# Side-chain changes in a minibinder against a bacterial Aha1-like protein

The target was a bacterial Activator of Hsp90 ATPase homologue 1/2-like C-terminal domain-containing protein, and the binder was a 63-residue minibinder.

Target sequence: MARATEGEGAGSPGRLCITRIFDAPRELVWRAWTRPEMLIAWYGPPDWPAIHIEQDLSPGGRWRACLRSPADGRVLWQGGRYCEVVPPEKLVFTFKWESDDHEDGAPVDTLVTVLLRELPGGRTRMDFLQTGLKSETSVGGHRHGWTTSFDRLEHWLHADG

Starting binder: MTEEERRFQAMGRVMRRLFRRARGRIPADSSDEEILEFAIEHPEYLTPEQVEDAKELYERLRR

Computed backbone of the complex, before any changes:
């Protein structure tokens, strides 16, 4: 299974790269990222799933997500702005936690780039890059959160009766 | 579950099944209306319940 490839995104401090291959068409993966009715179904790690999504997909438009812990009901808000929206292949947006009690120190703006490429057999390669993270600890936490969120995306993309 | 949540789930199921079964037949830049019209015209890709969901979703978009 080559859903995440070690080393492809490893590099400079404050940088996170994840590569996933989904058995789903690129347009479906694109819609899973860019339609709030679909994003809400998979976004966030299993212990902090999103319960609310706001998206204005235009360049400069804002996005926000509310994540909620099923374990204790706590909520965390995150958000940013869309910098580039090139359907169905490229999404660039800023990402910041809205509260400084989630990570050590004040929240910082980071930049997320999502690239989608068609592969043979109707599959999709997703390259995920996040830059501007404030420490190796933050990179580790975001890697875990995004990886487990992308496991949910995979399950959503493959779910069907 | 709210009516909005039900519609979101129905749309998700219809789109997942269509795009997986009709790979290559739906242009990447198709609107939701065009996708739902395709679904109604090609019920062989969907369950009977999903065909009815697609019709309901389509009519709502046209209002």
């Amino acid at each position: 299974m080559a859903r995440a490839t070690e080393g492809e995104g490893a590099g400079s401090p404050g940088r996170l790269c994840i590569t996933r291959i989904f058995d789903a068409p690129r347009e479906l993966v694109w819609r899973a990222w860019t339609r709030p009715e679909m994003l809400i179904a998979w976004y966030g790690p299993p212990d902090w799933p999103a319960i609310h999504i706001e998206q204005d997909l235009s360049p400069g438009g804002r996005w926000r997500a509310c994540l909620r812990s099923p374990a204790d009901g706590r909520v965390l808000w995150q958000g940013g702005r869309y910098c580039e929206v090139v359907p169905p292949e490229k999404l660039v947006f800023t990402f910041k936690w809205e509260s400084d009690d989630h990570e050590d120190g004040a929240p910082v703006d980071t930049l997320v780039t999502v690239l989608l490429r068609e592969l043979p057999g109707g599959r999709t390669r997703m390259d995920f890059l996040q830059t501007g993270l404030k420490s190796e600890t933050s990179v580790g936490g975001h890697r875990h959160g995004w990886t487990t969120s992308f496991d949910r995306l995979e399950h959503w993309l493959h779910a069907d009766g | 579950m709210t009516e909005e949540e039900r519609r979101f789930q129905a749309m998700g199921r219809v789109m997942r099944r269509l795009f997986r079964r009709a790979r290559g037949r739906i242009p990447a830049d198709s609107s939701d209306e065009e996708i739902l019209e395709f679904a109604i015209e090609h019920p062989e890709y969907l369950t009977p319940e999903q065909v009815e969901d697609a019709k309901e979703l389509y009519e709502r978009l046209r209002r």

The site was largely helical, formed by the target stretch from Pro25 to Trp42 and the end of the chain around Trp156. It combined nonpolar residues, including Leu28 and Met38, with the charged Arg31, Arg35, Glu37 and Asp160. The binder laid its first helix across this surface, with further contacts from the following loop and the start of its second helix.

All structures and outcomes described here were predicted by a model, and none was measured in an experiment. Each variant was made from the best design up to that point, called the parent, and compared with it.

## The first helix and the adjoining loop

Variant 1 changed Met15 to Arg and Phe19 to Val, both in the first helix. Met15 had rested on target Met38, and Phe19 on target Glu27, Leu28 and Arg31. The pair was predicted to impair binding severely, and the parent was kept. No reliable pose emerged, but a smaller nonpolar side chain and a new positive charge near target Arg31 were both plausible causes.

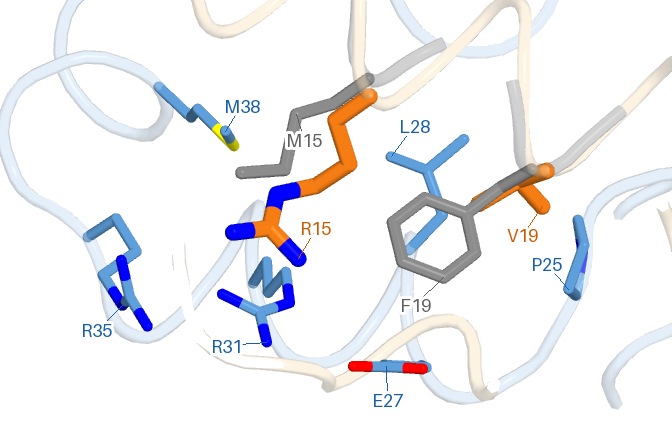
Phe19 to Val and Met15 to Arg, laid onto the parent's pose, with old side chains gray, new ones orange, and target residues including Leu28, Arg31 and Met38 blue. Throughout, dashed lines are the polar contacts of just the one model drawn; only those that persist from model to model count as bonds in the text.

Variant 2 changed Arg23 to Glu in the loop and Ile35 to Leu in the second helix. Arg23 had touched target Pro25 and Gly122 and hydrogen-bonded to the backbone of Gly121 and Gly122, while Ile35 only grazed target Arg31. The variant ranked about level with the parent and was not kept. Glu23 retained only the Pro25 contact, and Leu35 stayed peripheral, suggesting that the arginine's hydrogen bonds were dispensable.

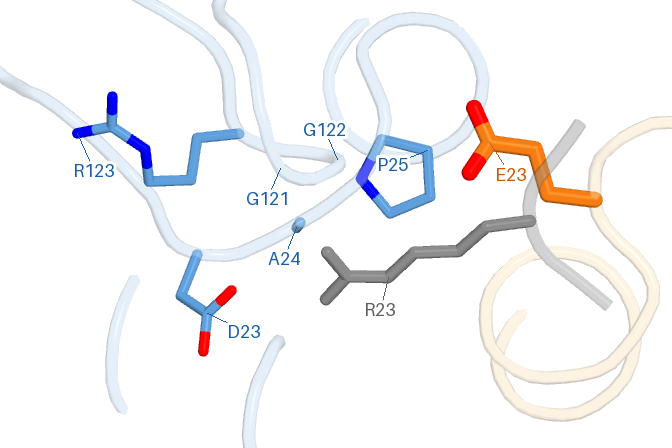
Arg23 to Glu beside target Pro25, Gly121 and Gly122.

Variant 3 combined Phe19 to Gln with Arg23 to Ser, replacing the ring on target Leu28 and the arginine beside target Pro25. It was predicted to bind more weakly, and its placement was uncertain. Because position 23 had just accepted glutamate, the loss of the aromatic ring was the likelier cause, though it was not tested alone.

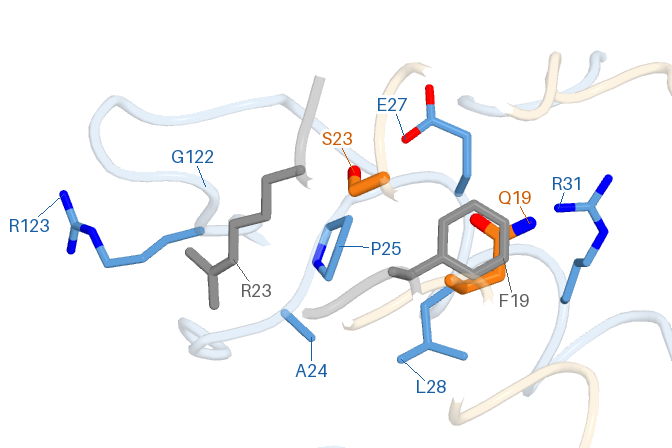
Phe19 to Gln and Arg23 to Ser with target Pro25, Glu27, Leu28 and Arg31.

Variant 4 changed Met15 to Asp and Arg23 to Tyr, at the contacts with target Met38 and Pro25 respectively. The predicted effect was strongly negative. Without a dependable pose the cause remained open, although a short, charged aspartate would be expected to make a poor partner for a methionine.

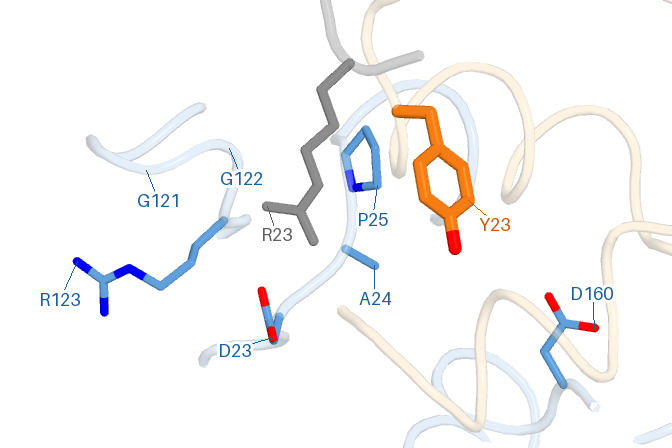
Arg23 to Tyr, laid onto the parent's pose, near target Pro25, Gly121 and Gly122.

Variant 5 changed Met15 to Gln and Ile35 to Leu. The methionine had lain against target Met38, and the isoleucine at the fringe of target Arg31. This design was predicted to bind much more tightly and became the parent, carrying both changes. Gln15 kept the Met38 contact and added a hydrogen bond to Arg31, while binder Ala28 settled against target Glu27 and Trp30. Leu35 still made little contact, so the neutral amide, able to accept a hydrogen bond from arginine, was the more plausible contributor, although it was not isolated.

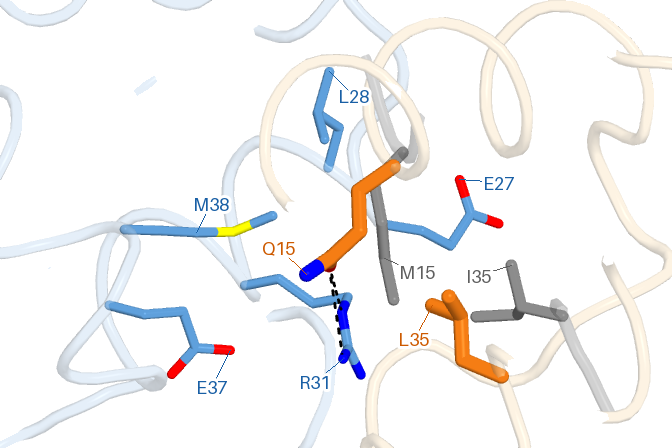
Met15 to Gln and Ile35 to Leu with target Arg31, Glu37 and Met38.

Variant 6 changed Asp29 to Tyr, at a loop position that had touched target Pro87. The change was predicted to be tolerated, with no clear gain, and was not kept. Tyr29 left Pro87 and only brushed target Arg31, while binder Arg17 gained a salt bridge to target Asp160. The Pro87 contact seemed to matter little.

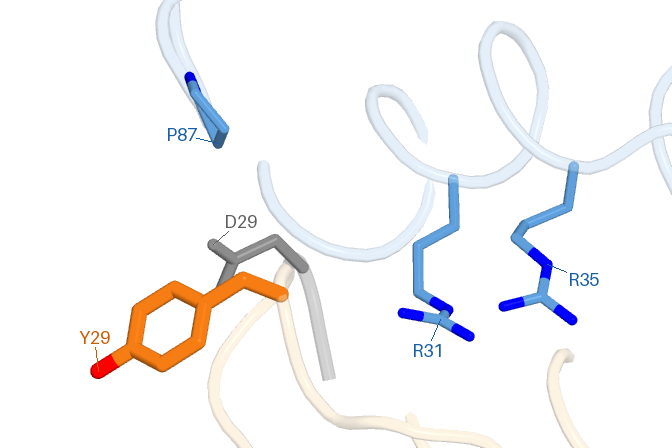
Asp29 to Tyr near target Arg31, Arg35 and Pro87.

## Around target Arg31, Met38 and Trp156

Variant 7 changed Gln15 to Tyr and, in the second helix, Asp32 to Leu. Gln15 had engaged target Arg31 and Met38, and Asp32 had formed salt bridges with target Arg31 and Arg35. The variant ranked far worse. Tyr15 stayed on Met38 and hydrogen-bonded to target Glu37 instead of Arg31, while Leu32 scarcely reached the target. Losing polar partners for both arginines probably outweighed any relief of the repulsion between binder Asp32 and target Glu37.

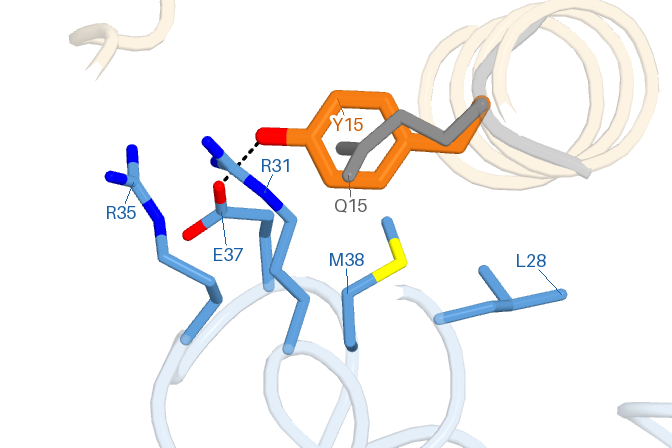
Gln15 to Tyr among target Arg31, Arg35, Glu37 and Met38.

Variant 8 changed Gly12 to Ala in the first helix, where glycine had made only faint contact with target Trp156. The change was predicted to be advantageous and was carried forward. The new methyl group met target Glu37 and Met38, and binder Arg17 gained a salt bridge and a backbone hydrogen bond with target Asp160. Alanine probably filled a small gap, and it may also have steadied the helix, since it favors helical structure more than glycine does.

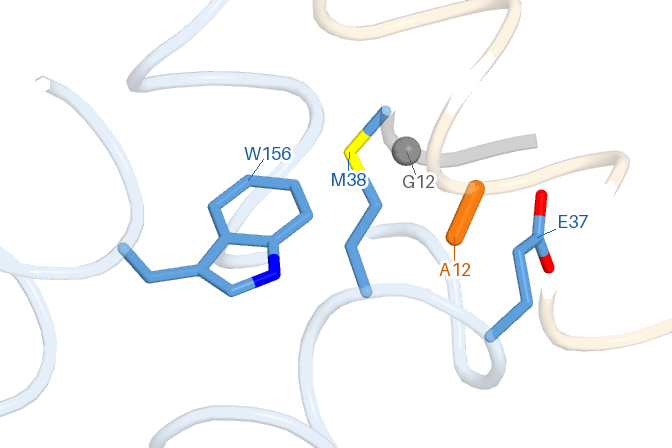
Gly12 to Ala with target Glu37, Met38 and Trp156.

Variant 9 made two changes in the first helix, Phe8 to Leu and Arg16 to Leu. Phe8 had covered target Pro36 and Glu37. Arg16 had lain along target Leu28, Trp156 and Ala159, hydrogen-bonding to the backbone of Trp156 and Gly161. The design was predicted to bind far more weakly. Leu8 touched only Glu37, and Leu16 touched target Leu28 and Leu157. Possibly Leu16 buried too little surface to repay the lost hydrogen bonds, but the two changes were not separated.

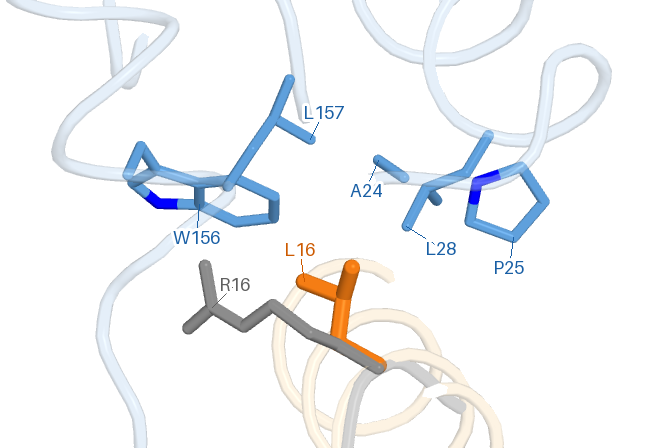
Arg16 to Leu, with the parent laid onto the new pose, near target Leu28, Trp156 and Leu157.

Variant 10 changed Ala12 to Trp and Asp32 to Glu. Ala12 had sat against target Glu37 and Met38, and Asp32 had paired with target Arg35. Together the changes were predicted to be very damaging. Trp12 reached target Ala32, Met38, Ala41, Trp156 and Leu157, but the binder shifted, and Glu32 lay near the like-charged Glu37 without the salt bridge. The bulky ring may have displaced the helix, or the longer acid may have fitted poorly.

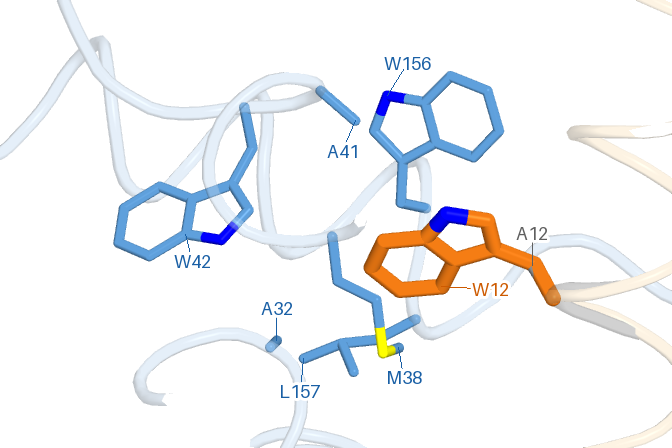
Ala12 to Trp, with the parent laid onto the new pose, among target Ala32, Met38, Ala41 and Trp156.

Variant 11 changed Ser30 to Ala in the loop, where the serine's backbone had hydrogen-bonded to target Arg31. Predicted binding was essentially unchanged, and the parent stayed. Ala30 made the same bond, as expected for a contact that did not involve the hydroxyl group.

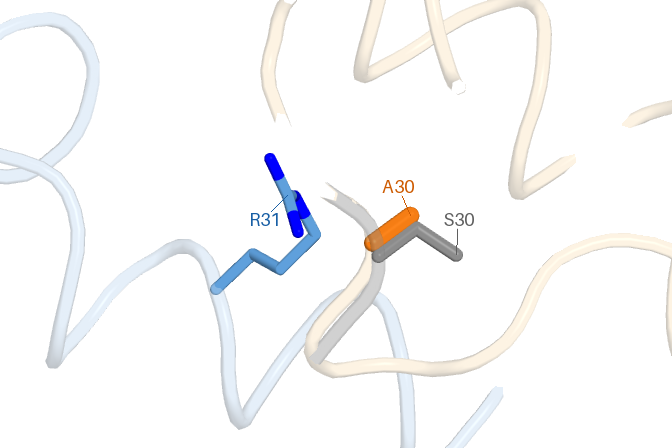
Ser30 to Ala beside target Arg31.

Variant 12 changed Gln15 to Tyr alone. In this parent, the glutamine hydrogen-bonded to both target Arg31 and Glu37 while resting on Met38. The predicted effect was large and negative. Tyr15 kept the Met38 contact but made neither hydrogen bond, and binder Ala12 lost touch with Met38. An amide can accept a bond from arginine while donating one to glutamate, an arrangement that the larger, rigid phenol apparently could not reproduce here.

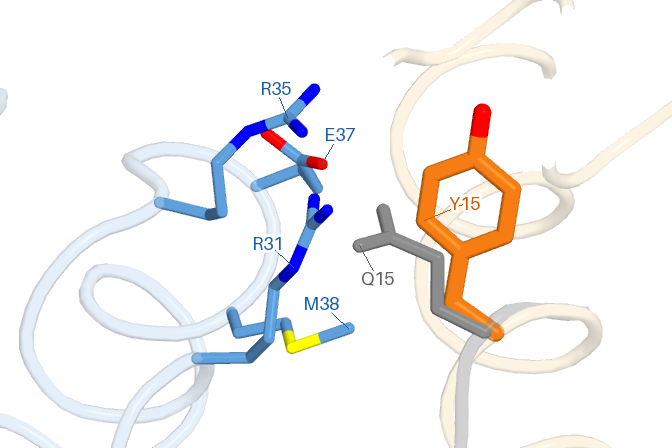
Gln15 to Tyr with target Arg31, Glu37 and Met38.

Variant 13 changed Arg16 to Trp and Arg23 to Pro. Arg16 had spanned target Leu28, Trp156 and Ala159, and Arg23 had touched target Pro25, with both also bonding to target backbone. The pair was predicted to improve binding, and both entered the parent. Trp16 nestled among target Leu28, Ala32, Met38, Trp42, Trp156 and Leu157, whereas Pro23 simply kept the Pro25 contact. Filling this hydrophobic pocket more fully than leucine had was the likely benefit, although the proline could also have helped by stiffening the loop.

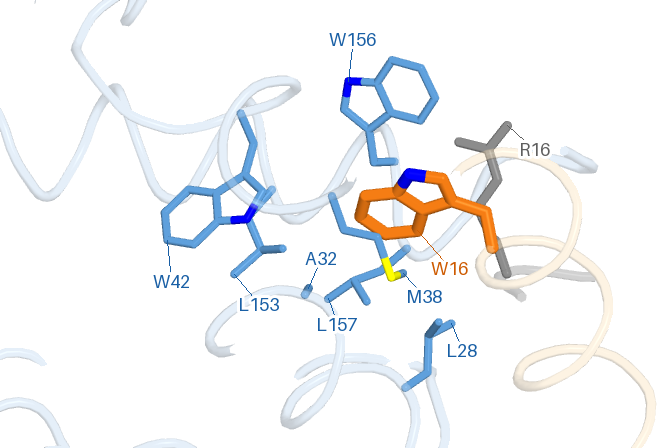
Arg16 to Trp among target Leu28, Ala32, Met38, Trp42, Trp156 and Leu157.

## The edge along target Arg35 and Glu37

Variant 14 changed Phe8 to Ile, replacing the ring over target Pro36 and Glu37. It ranked about the same as the parent, and phenylalanine was retained. Ile8 touched only Glu37, which implied that neither the ring nor the Pro36 contact was essential. This also pointed toward position 16 as the trouble in variant 9.

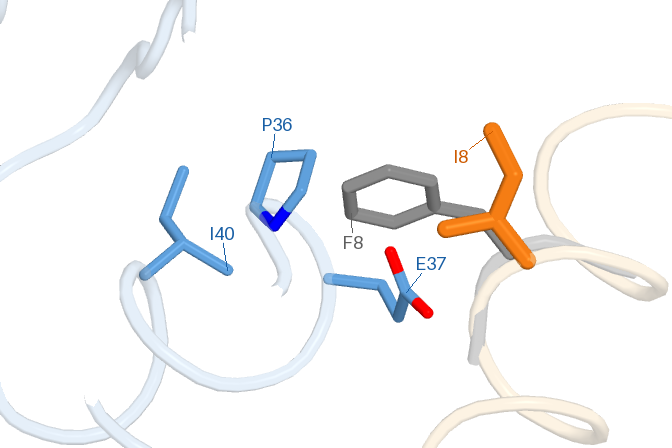
Phe8 to Ile near target Pro36, Glu37 and Ile40.

Variant 15 changed Asp32 to Met, at the salt bridge with target Arg35. This single change was predicted to impair binding greatly. Met32 leaned on target Glu37 and Met38, and the binder moved, with its Phe8 leaving target Pro36 and Glu37 for Ala41. The short acid probably held the binder in register, consistent with the loss of the same salt bridge in the leucine and glutamate variants.

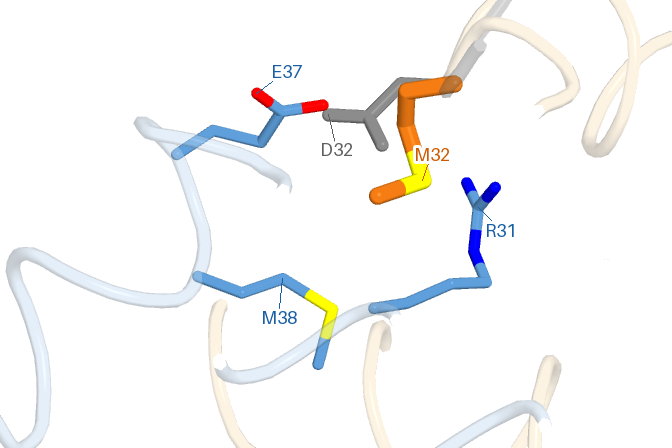
Asp32 to Met, with the parent laid onto the new pose, near target Arg31, Glu37 and Met38.

Variant 16 combined Phe8 to Tyr with Gln15 to Arg. Phe8 had rested on target Pro36 and Glu37, and Gln15 had bridged target Arg31 and Glu37. The result ranked much worse. In a shifted pose, Tyr8 only skimmed target Ile40, and Arg15 touched Glu37 without either hydrogen bond. Arginine cannot accept a bond from Arg31 and may have been repelled by it, though a cost from Tyr8 was not excluded.

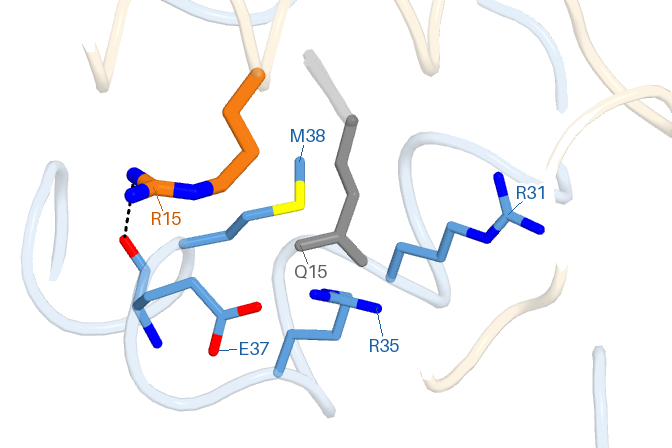
Gln15 to Arg with target Arg31, Arg35, Glu37 and Met38.

Variant 17 changed Gln15 to Tyr and Ser30 to Asp. Both old residues had hydrogen-bonded to target Arg31, the serine through its backbone. The design was predicted to bind much more weakly. Asp30 formed a salt bridge with Arg31, but Tyr15 lay against target Arg35, Glu37 and Met38 without hydrogen bonds. Judging from variant 12, the tyrosine could account for the decline, and the new charge pair did not rescue it.

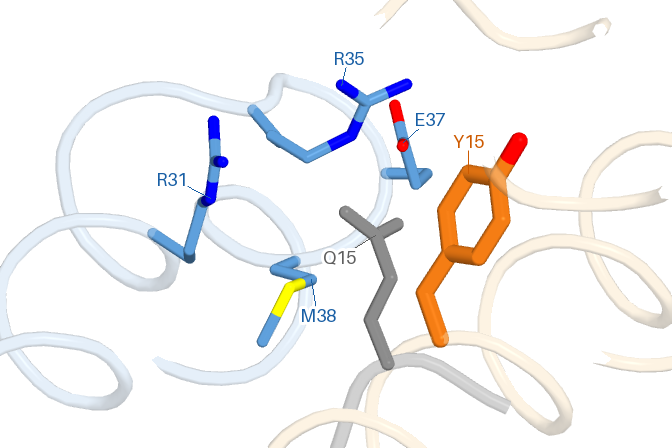
Gln15 to Tyr beside target Arg31, Arg35, Glu37 and Met38.

Variant 18 paired Gln15 to Tyr with Asp29 to Arg, replacing the bridge between target Arg31 and Glu37 and the loop contact with target Pro87. The combination was predicted to be highly damaging. Tyr15 again made no hydrogen bonds, Arg29 hardly reached Pro87, and binder Phe19 and Ala28 both lost target Glu27. The missing glutamine was again the simplest explanation.

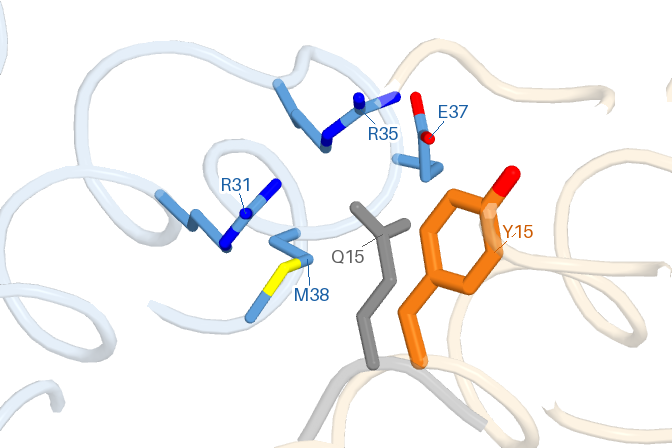
Gln15 to Tyr near target Arg31, Arg35, Glu37 and Met38.

## The whole interface

The best design was variant 13, which carried Gly12 to Ala, Met15 to Gln, Arg16 to Trp, Arg23 to Pro and Ile35 to Leu. It ranked far better than the starting binder, and its interface was predicted with confidence.

Final binder: MTEEERRFQAMARVQWRLFRRAPGRIPADSSDEELLEFAIEHPEYLTPEQVEDAKELYERLRR

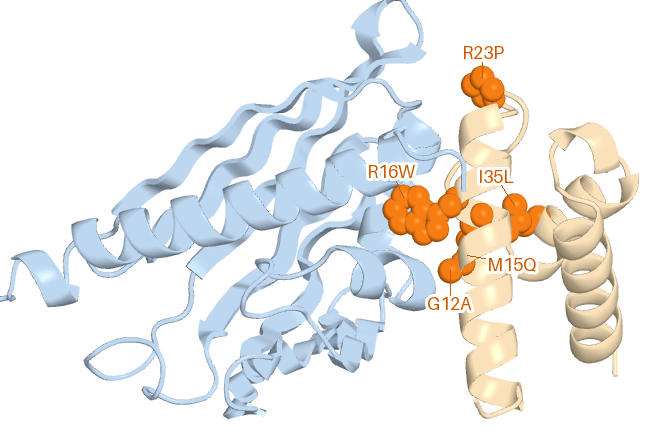
The final complex, with the target pale blue, the binder pale orange, and side chains that differ from the start as orange spheres.

The predictions favored a hydrophobic center bordered by closely fitted polar contacts. At the center, they favored a large aromatic side chain at binder position 16, in the pocket lined by target Leu28, Met38, Trp42 and Trp156, with Phe19 alongside. Both positions were only ever changed together with others, so their roles remained inferences. Single changes gave firmer support to alanine at 12, to glutamine at 15 between target Arg31 and Glu37, and to aspartate at 32 opposite target Arg35.

Binder positions 8, 23, 29, 30 and 35 each accepted at least one substitute and appeared less demanding. The predictions disfavored charged residues or tyrosine at 15 and every tested replacement of Asp32. Within paired changes, they also disfavored tryptophan at 12, leucine at 16, and valine or glutamine at 19. Added bulk was favored only where it fitted while preserving the polar contacts of binder Gln15 and Asp32.